# Nanobody design against a Complex 1 LYR protein domain

The target is a metazoan Complex 1 LYR protein domain-containing protein.

Target sequence: MTSGVTKRQVLSMYKLLMREAEKFPNYNFRSYALRRIRDGFKENKALTDLKQIKQQYEFATENLSIIKRQVIIPS

Starting nanobody (numbered sequentially along the chain): QVQLQESGGGLVEAGGSLRLSCLGSGLKYPPEFEGWFRQAPGKEREFVASIEARNGSTNYADSVKGRFTISRDNAKNTVYLQMSSLKPEDTAVYYCAGLDRFLTEVWGQGTQVTVSS

Backbone model:
């Protein structure tokens, strides 16, 4: 576990994911994304294993980066 | 890169049927949420149907309920849209699209469906 990666930091990262996912322009993708993030948060809220917590933080960080980069205008 | 490819479009008489296919090839991660959208000339792109890989859950636009069926063949990494009782109003370019496990949005290039009256 890197110093400073805590369960609170993982939960805060999920909050950021929700905020960024609200920005999906397509309603159907936005609705699905929010549900997937919410379900992931529920599943990870009970984790106590430090290795699993670190893995969830790394996944959330990558996921956040991908959502932020997606400005898709279907043509 | 991640690619979705539609096929099965064409010209069909009103009341007829078509089956569209959406093949995912070269995908780093298979899509977890896939759907069909359509765009008629001069109109905005609209949702048609979706399927979730996790549980098979489906959703349909009101305009196609009872006439269209979405399904997935995981072995072939292919999503289908079975269209029945086609109407001239169904004429559009149909796009396959999805989200993978990282919520990466991917789109196909579209396939034309034309329903003659």
């Amino acid at each position: 576990m890197t110093s400073g990666v805590t369960k609170r930091q993982v939960l805060s990262m999920y909050k950021l994911l929700m905020r960024e996912a609200e920005k999906f322009p397509n309603y159907n993708f936005r609705s699905y994304a929010l549900r997937r993030i919410r379900d992931g948060f529920k599943e990870n809220k009970a984790l106590t294993d430090l290795k699993q917590i670190k893995q969830q933080y790394e996944f959330a960080t990558e996921n956040l980066s991908i959502i932020k980069r997606q400005v898709i205008i279907p043509s | 890169q991640v690619q979705l490819q539609e096929s099965g479009g064409g010209l069909v008489e009103a009341g007829g049927s078509l089956r569209l296919s959406c093949l995912g090839s070269g995908l780093k991660y298979p899509p977890e949420f896939e759907g069909w959208f359509r765009q008629a000339p001069g109109k905005e792109r609209e949702f048609v149907a979706s399927i979730e890989a996790r549980n098979g859950s489906t959703n349909y636009a009101d305009s196609v309920k009872g006439r269209f069926t979405i399904s997935r063949d995981n072995a072939k990494n292919t999503v289908y849209l079975q269209m029945s009782s086609l109407k001239p109003e169904d004429t559009a370019v149909y796009y396959c699209a999805g989200l993978d496990r990282f919520l990466t949005e991917v789109w196909g290039q579209g396939t034309q469906v034309t329903v003659s009256s």

All structures and binding effects described here are predicted by computation, not measured in a laboratory.

## 1. R54F

Binder R54, in CDR2, lies close to the like charge of target R36. With phenylalanine in its place, predicted affinity is about the same, and the starting design remains the baseline. F54 makes no steady contact with the target, though binder E105 picks up target F24. The charge repulsion seems to cost little.

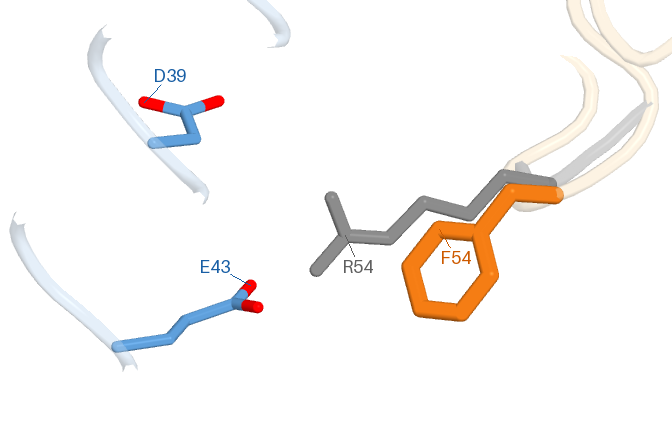
R54F near target D39 and E43, with the old side chain in gray, the new one in orange and target residues in blue. In every panel, a dashed line is a polar contact in that particular model; the text follows the consensus of the predictions, so the two can differ.

## 2. R101K

In CDR3, binder R101 only grazes target F59. The lysine mutant is predicted to bind better and becomes the baseline. K101 packs against F59 and forms a backbone hydrogen bond with target R36. Lysine keeps the positive charge in a slimmer side chain, which may settle more easily against the aromatic ring.

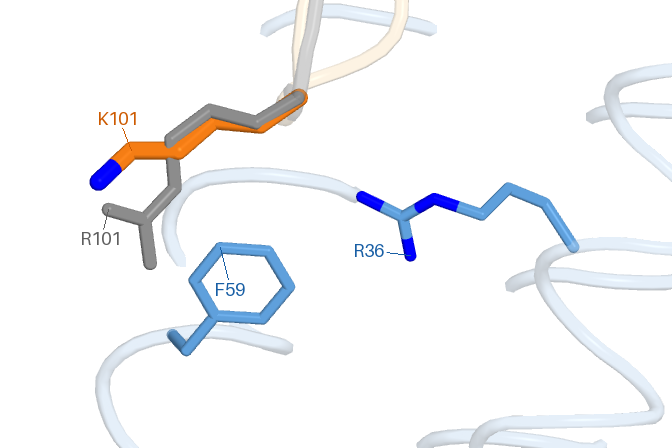
R101K with target R36 and F59.

## 3. E105V

Binder E105, in CDR3, rests against target F29 and has a backbone hydrogen bond with target Q70. Valine here makes the modelled interaction weaker, so the substitution is dropped. V105 keeps both contacts and adds packing against target F24 and Q70. These contacts do not explain the loss.

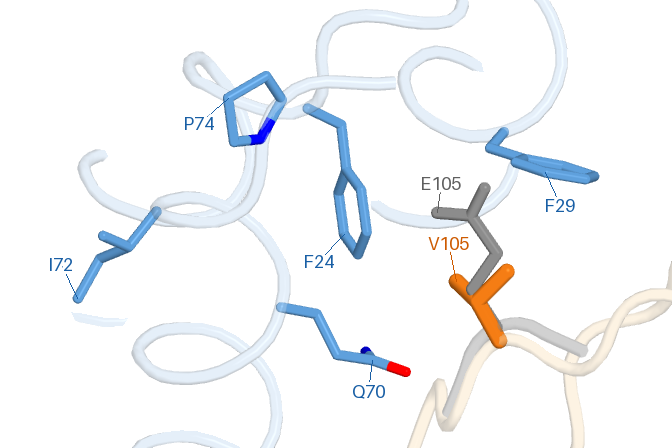
E105V with target F24, F29, Q70, I72 and P74.

## 4. F33L

The ring of binder F33, in CDR1, lies against target F29 and Y32. Predicted affinity falls sharply with leucine, and F33 stays. L33 touches the same residues, but binder K101 loses target F59, and binder R54 loses a salt bridge that it makes with target E43 in the baseline. A smaller, non-aromatic side chain probably fits the target's rings less well, with effects that spread across the interface.

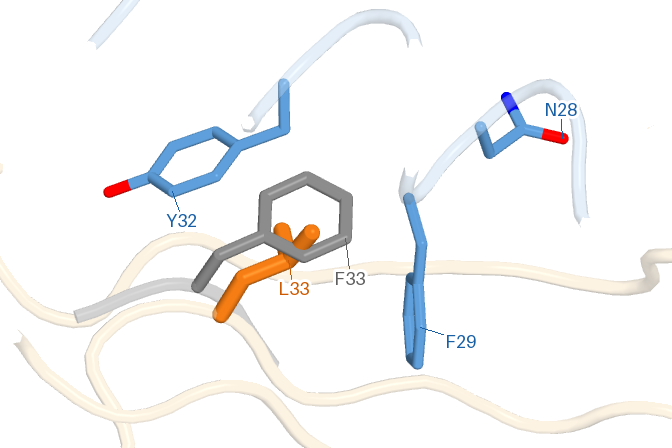
F33L with target N28, F29 and Y32.

## 5. K101E

This substitution reverses the charge of binder K101, which packs on target F59 and has a backbone hydrogen bond with target R36. The mutant is a poorer predicted binder and is set aside. E101 keeps the hydrogen bond but loses F59, and neighbouring binder F102 loses target N63. Glutamate's shorter hydrocarbon stretch probably offers F59 less surface, although the charge may also matter.

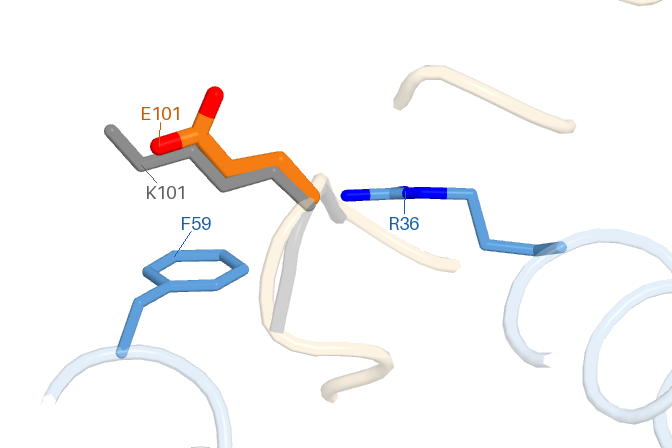
K101E with target R36 and F59.

## 6. E105M

Methionine replaces binder E105, which contacts target F29 and, through a backbone hydrogen bond, Q70. The modelled interaction gets weaker, and the baseline keeps its glutamate. M105 preserves both contacts, while binder F37, R54 and K101 lose links to target N28, E43 and R36, respectively. The cost may come from a small shift of the whole binder, since nothing local accounts for it.

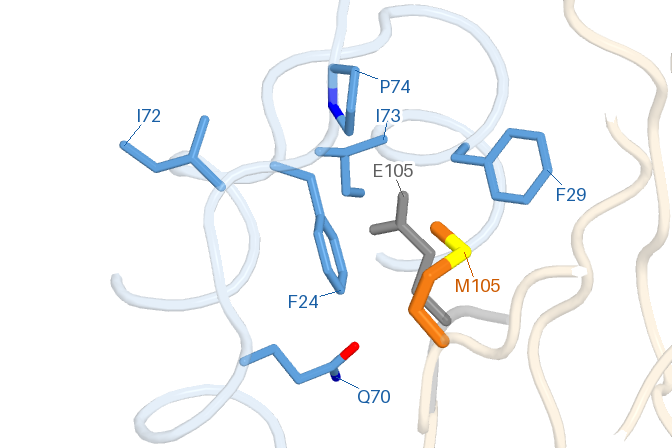
E105M with target F24, F29, Q70, I72, I73 and P74.

## 7. A97Y

Binder A97, at the base of CDR3, touches target F29 with its methyl group. The tyrosine mutant is predicted to bind much worse and is discarded. Y97 still meets F29, but binder F37 loses target N28 and binder K101 loses target F59. With several binder side chains already gathered around F29, there is probably no room for another ring.

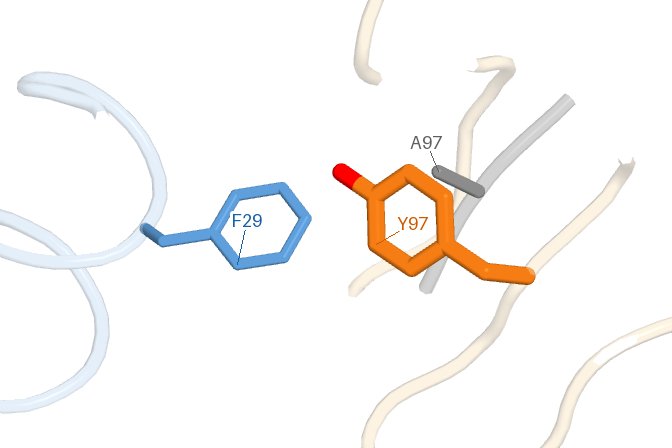
A97Y with target F29.

## 8. L103I

Binder L103, in CDR3, packs against Y32, A33, I37 and I67 on the target's helices and has a backbone hydrogen bond with Q70. Changing it to isoleucine lowers predicted affinity, so leucine is retained. I103 keeps A33, I67 and the hydrogen bond, but trades Y32 and I37 for F24 and R36. The isomers are similarly hydrophobic, which points to shape: branching next to the backbone appears to suit this site less well.

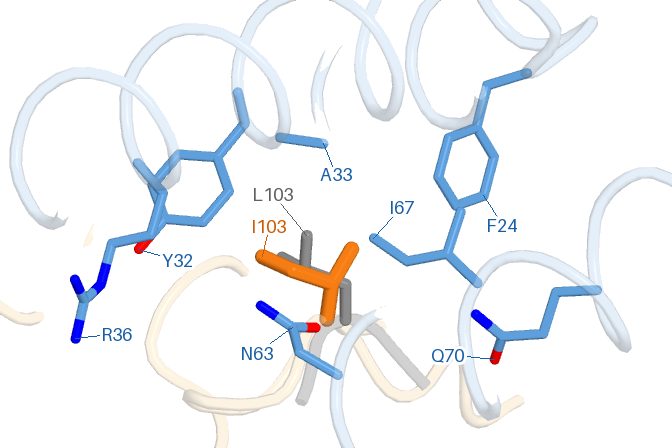
L103I with target F24, Y32, A33, R36, N63, I67 and Q70.

## 9. F33M

Here methionine takes the place of binder F33 against target F29 and Y32. The result is a far poorer predicted binder, and the baseline is unchanged. M33 reaches the same residues, so the contacts alone do not explain the drop. As with leucine, the likely shortcoming is the lack of a broad, flat face to lay against the target's aromatic side chains.

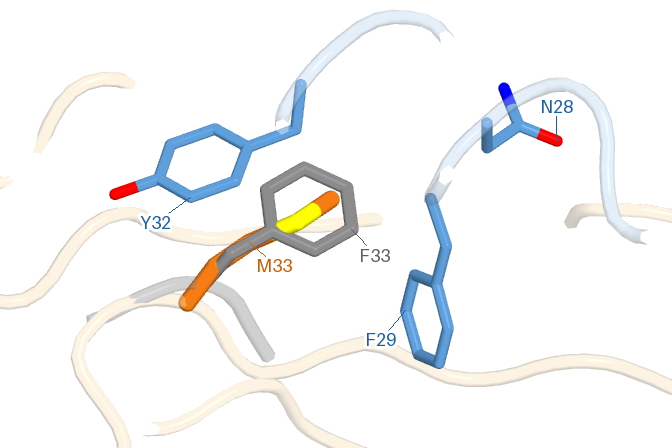
F33M with target N28, F29 and Y32.

## 10. F102I

Binder F102, in CDR3, lies along a target helix, touching F59, E62, N63 and I66. With isoleucine the design is predicted to bind worse, and the substitution is not kept. I102 holds F59 and I66 but loses E62 and N63, and binder K101 loses its hydrogen bond with target R36. A side chain that branches so close to the backbone may be unable to cover the whole patch.

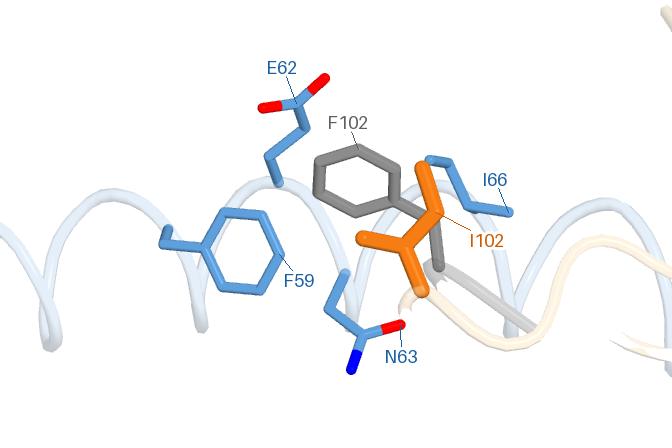
F102I with target F59, E62, N63 and I66.

## 11. F33W

Binder F33, packed against target F29 and Y32, is changed to tryptophan. Predicted affinity rises, and this mutant, which also carries K101, becomes the baseline. W33 keeps both aromatic partners and extends to target N28. The indole probably supplies the flat surface that leucine and methionine lack, and more of it than phenylalanine does.

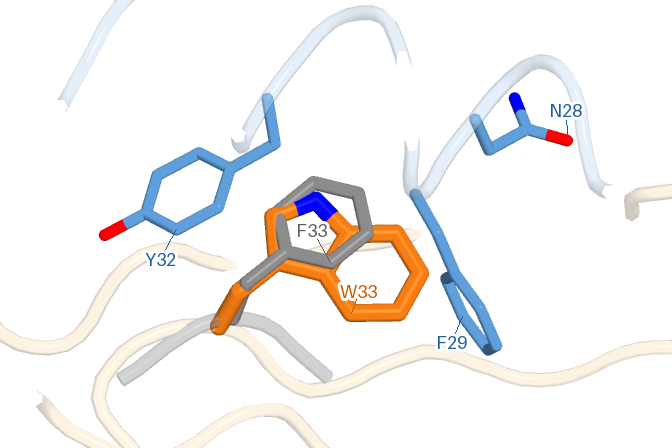
F33W with target N28, F29 and Y32.

## 12. E52D

In CDR2, binder E52 packs on target Y32 and forms a salt bridge with target R35. Shortening it to aspartate leaves the modelled interaction about as strong, and the baseline stands. D52 keeps the salt bridge but loses Y32, which binder R54 now packs against and hydrogen bonds to. That exchange may offset the shorter reach.

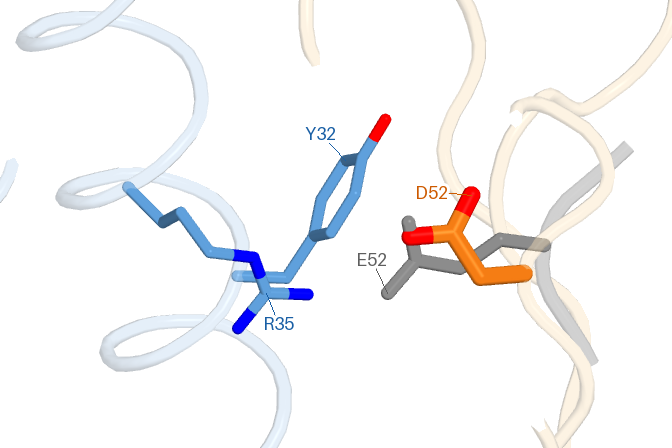
E52D with target Y32 and R35.

## 13. W33I

Isoleucine is substituted for binder W33, which covers target N28, F29 and Y32. The modelled interaction gets much weaker, so tryptophan stays. I33 touches the same residues, but binder framework residues F37 and F47 both lose N28, and F37 picks up target I73 and P74. This rearrangement suggests that a ring at position 33 helps seat the binder, and it fits the poor showing of every non-aromatic residue tried here.

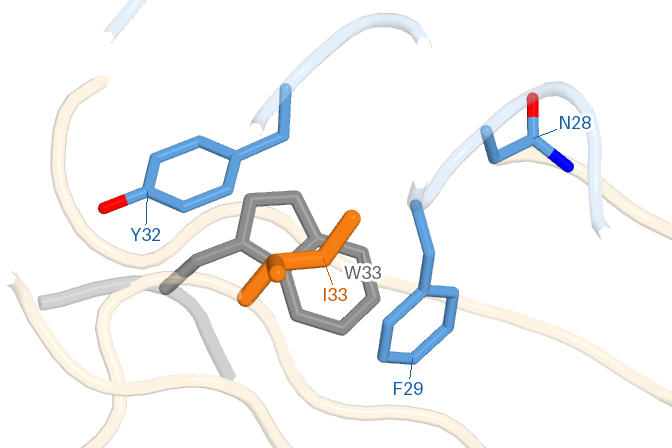
W33I with target N28, F29 and Y32.

## 14. R54K

In the current baseline, binder R54 forms a salt bridge with target E43 while sitting near the positive charge of target R36. Lysine makes no appreciable difference to predicted affinity and is not adopted. K54 has no persistent target contact. The attraction and repulsion may roughly cancel, or both may be weak; as with phenylalanine, the position seems to contribute little.

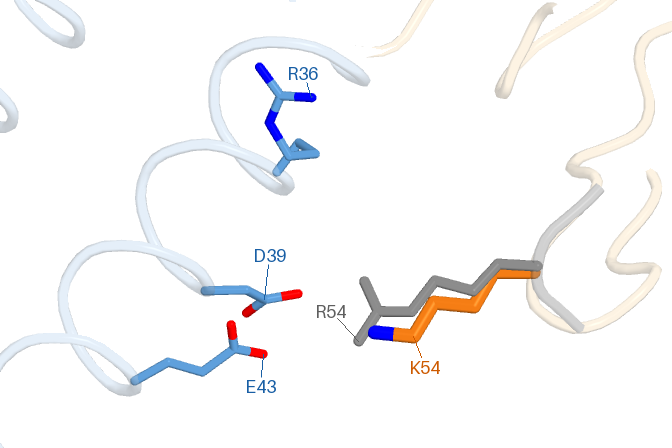
R54K with target R36, D39 and E43.

## 15. E52Y

Tyrosine replaces binder E52, the partner of target Y32 and R35. This mutant is predicted to bind far worse and is dropped. Its placement on the target is too uncertain for new contacts to be described. Unlike aspartate, tyrosine removes the negative charge facing R35 and adds considerable bulk, and either could be responsible.

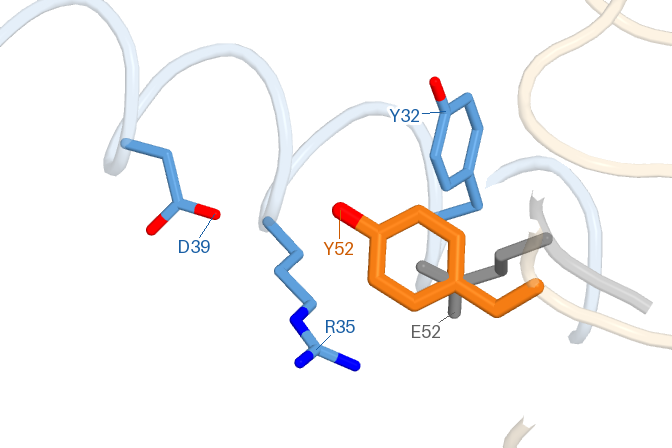
E52Y with target Y32, R35 and D39.

## 16. E105V

Valine is tried again at binder position 105, now alongside W33. In this baseline, E105 packs on target F29, has its backbone hydrogen bond with Q70 and also hydrogen bonds to S75, the last residue of the target sequence. The mutant is a better predicted binder and becomes the baseline.

V105 gives up S75, keeps F29 and the backbone bond, and adds packing against Q70. The same substitution lowers predicted affinity in mutant 3, which differs only in having F33. Binder residues 33 and 105 both touch target F29, so tryptophan may alter how valine fits there, though the contacts do not establish this.

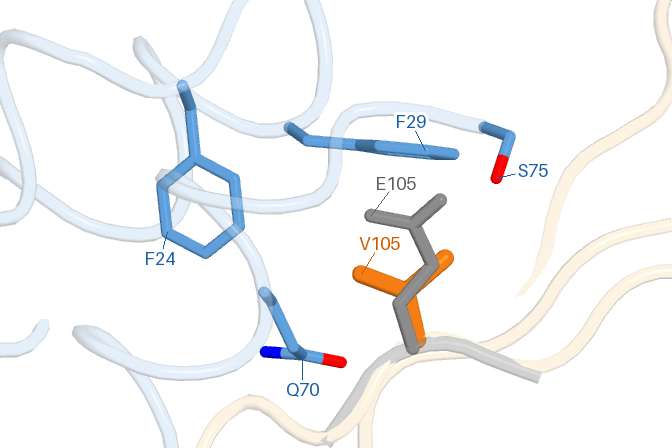
E105V with target F24, F29, Q70 and S75.

## 17. E52D

With V105 in place, aspartate is again substituted for binder E52, which still packs on target Y32 and pairs with R35. Predicted affinity holds roughly steady, and E52 is retained. This time D52 only brushes Y32 and R35, while binder E32 and R54 form hydrogen bonds with target Y32. These neighbours may compensate, which suggests that the salt bridge itself is not essential.

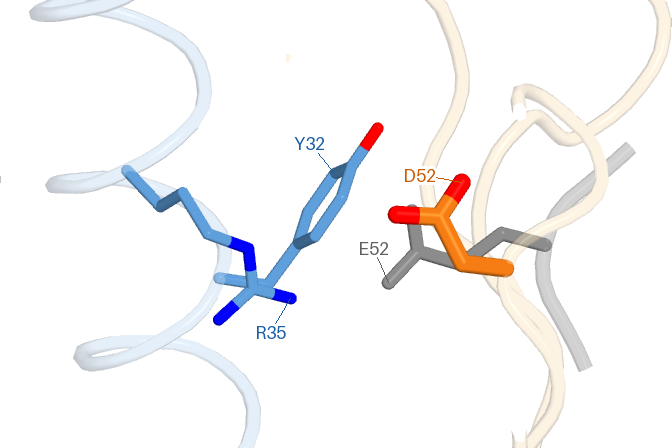
E52D with target Y32 and R35.

## 18. F102L

Binder F102, against target F59, E62, N63 and I66, is changed to leucine. The mutant is predicted to bind about as well as the baseline, which stays as it is. L102 keeps all of these contacts, and binder E32 gains a hydrogen bond with target Y32. Leucine branches farther from the backbone than isoleucine, so this patch appears to need hydrophobic reach more than an aromatic ring.

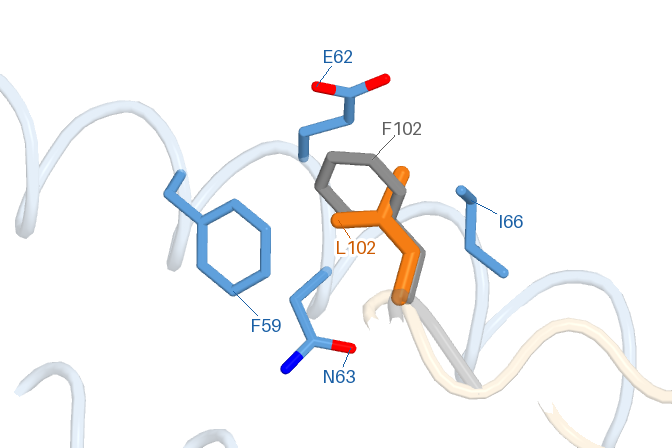
F102L with target F59, E62, N63 and I66.

## Final design

The best design is mutant 16, which carries R101K, F33W and E105V. It is predicted to bind far better than the starting nanobody, and its interface is modelled with confidence.

Final sequence: QVQLQESGGGLVEAGGSLRLSCLGSGLKYPPEWEGWFRQAPGKEREFVASIEARNGSTNYADSVKGRFTISRDNAKNTVYLQMSSLKPEDTAVYYCAGLDKFLTVVWGQGTQVTVSS

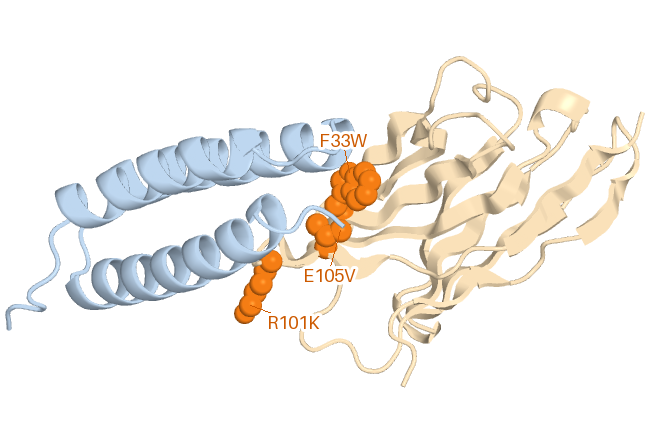
The final complex, with the target in pale blue, the binder in pale orange and the side chains that differ from the start as orange spheres.

## What this target wants from a binder

The predictions favor close packing around target F29 and Y32. Binder W33, F37, A97, L99, V105 and W107 all meet F29, while W33, F37 and F47 cover neighbouring N28. Binder position 33 does best with a large aromatic side chain, tryptophan ahead of phenylalanine, and position 97 with alanine rather than a bulky ring. Valine at 105 is favored with W33 but not with F33.

Along the target's helices, the models prefer leucine at binder position 103, against Y32, A33, I37 and I67. Phenylalanine or leucine at 102 covers the patch from F59 to I66, and lysine at 101 suits F59 better than arginine or glutamate. Backbone hydrogen bonds link binder residues 103 and 105 to target Q70.

Binder E32 and E52 pair with target R36 and R35, respectively. Either acidic residue serves at position 52, and position 54 tolerates both replacements tried.

The predictions most strongly disfavor aliphatic side chains at binder position 33 and tyrosine at 52 or 97. They also argue against isoleucine at 102 or 103, glutamate at 101 and, at least alongside F33, methionine at 105.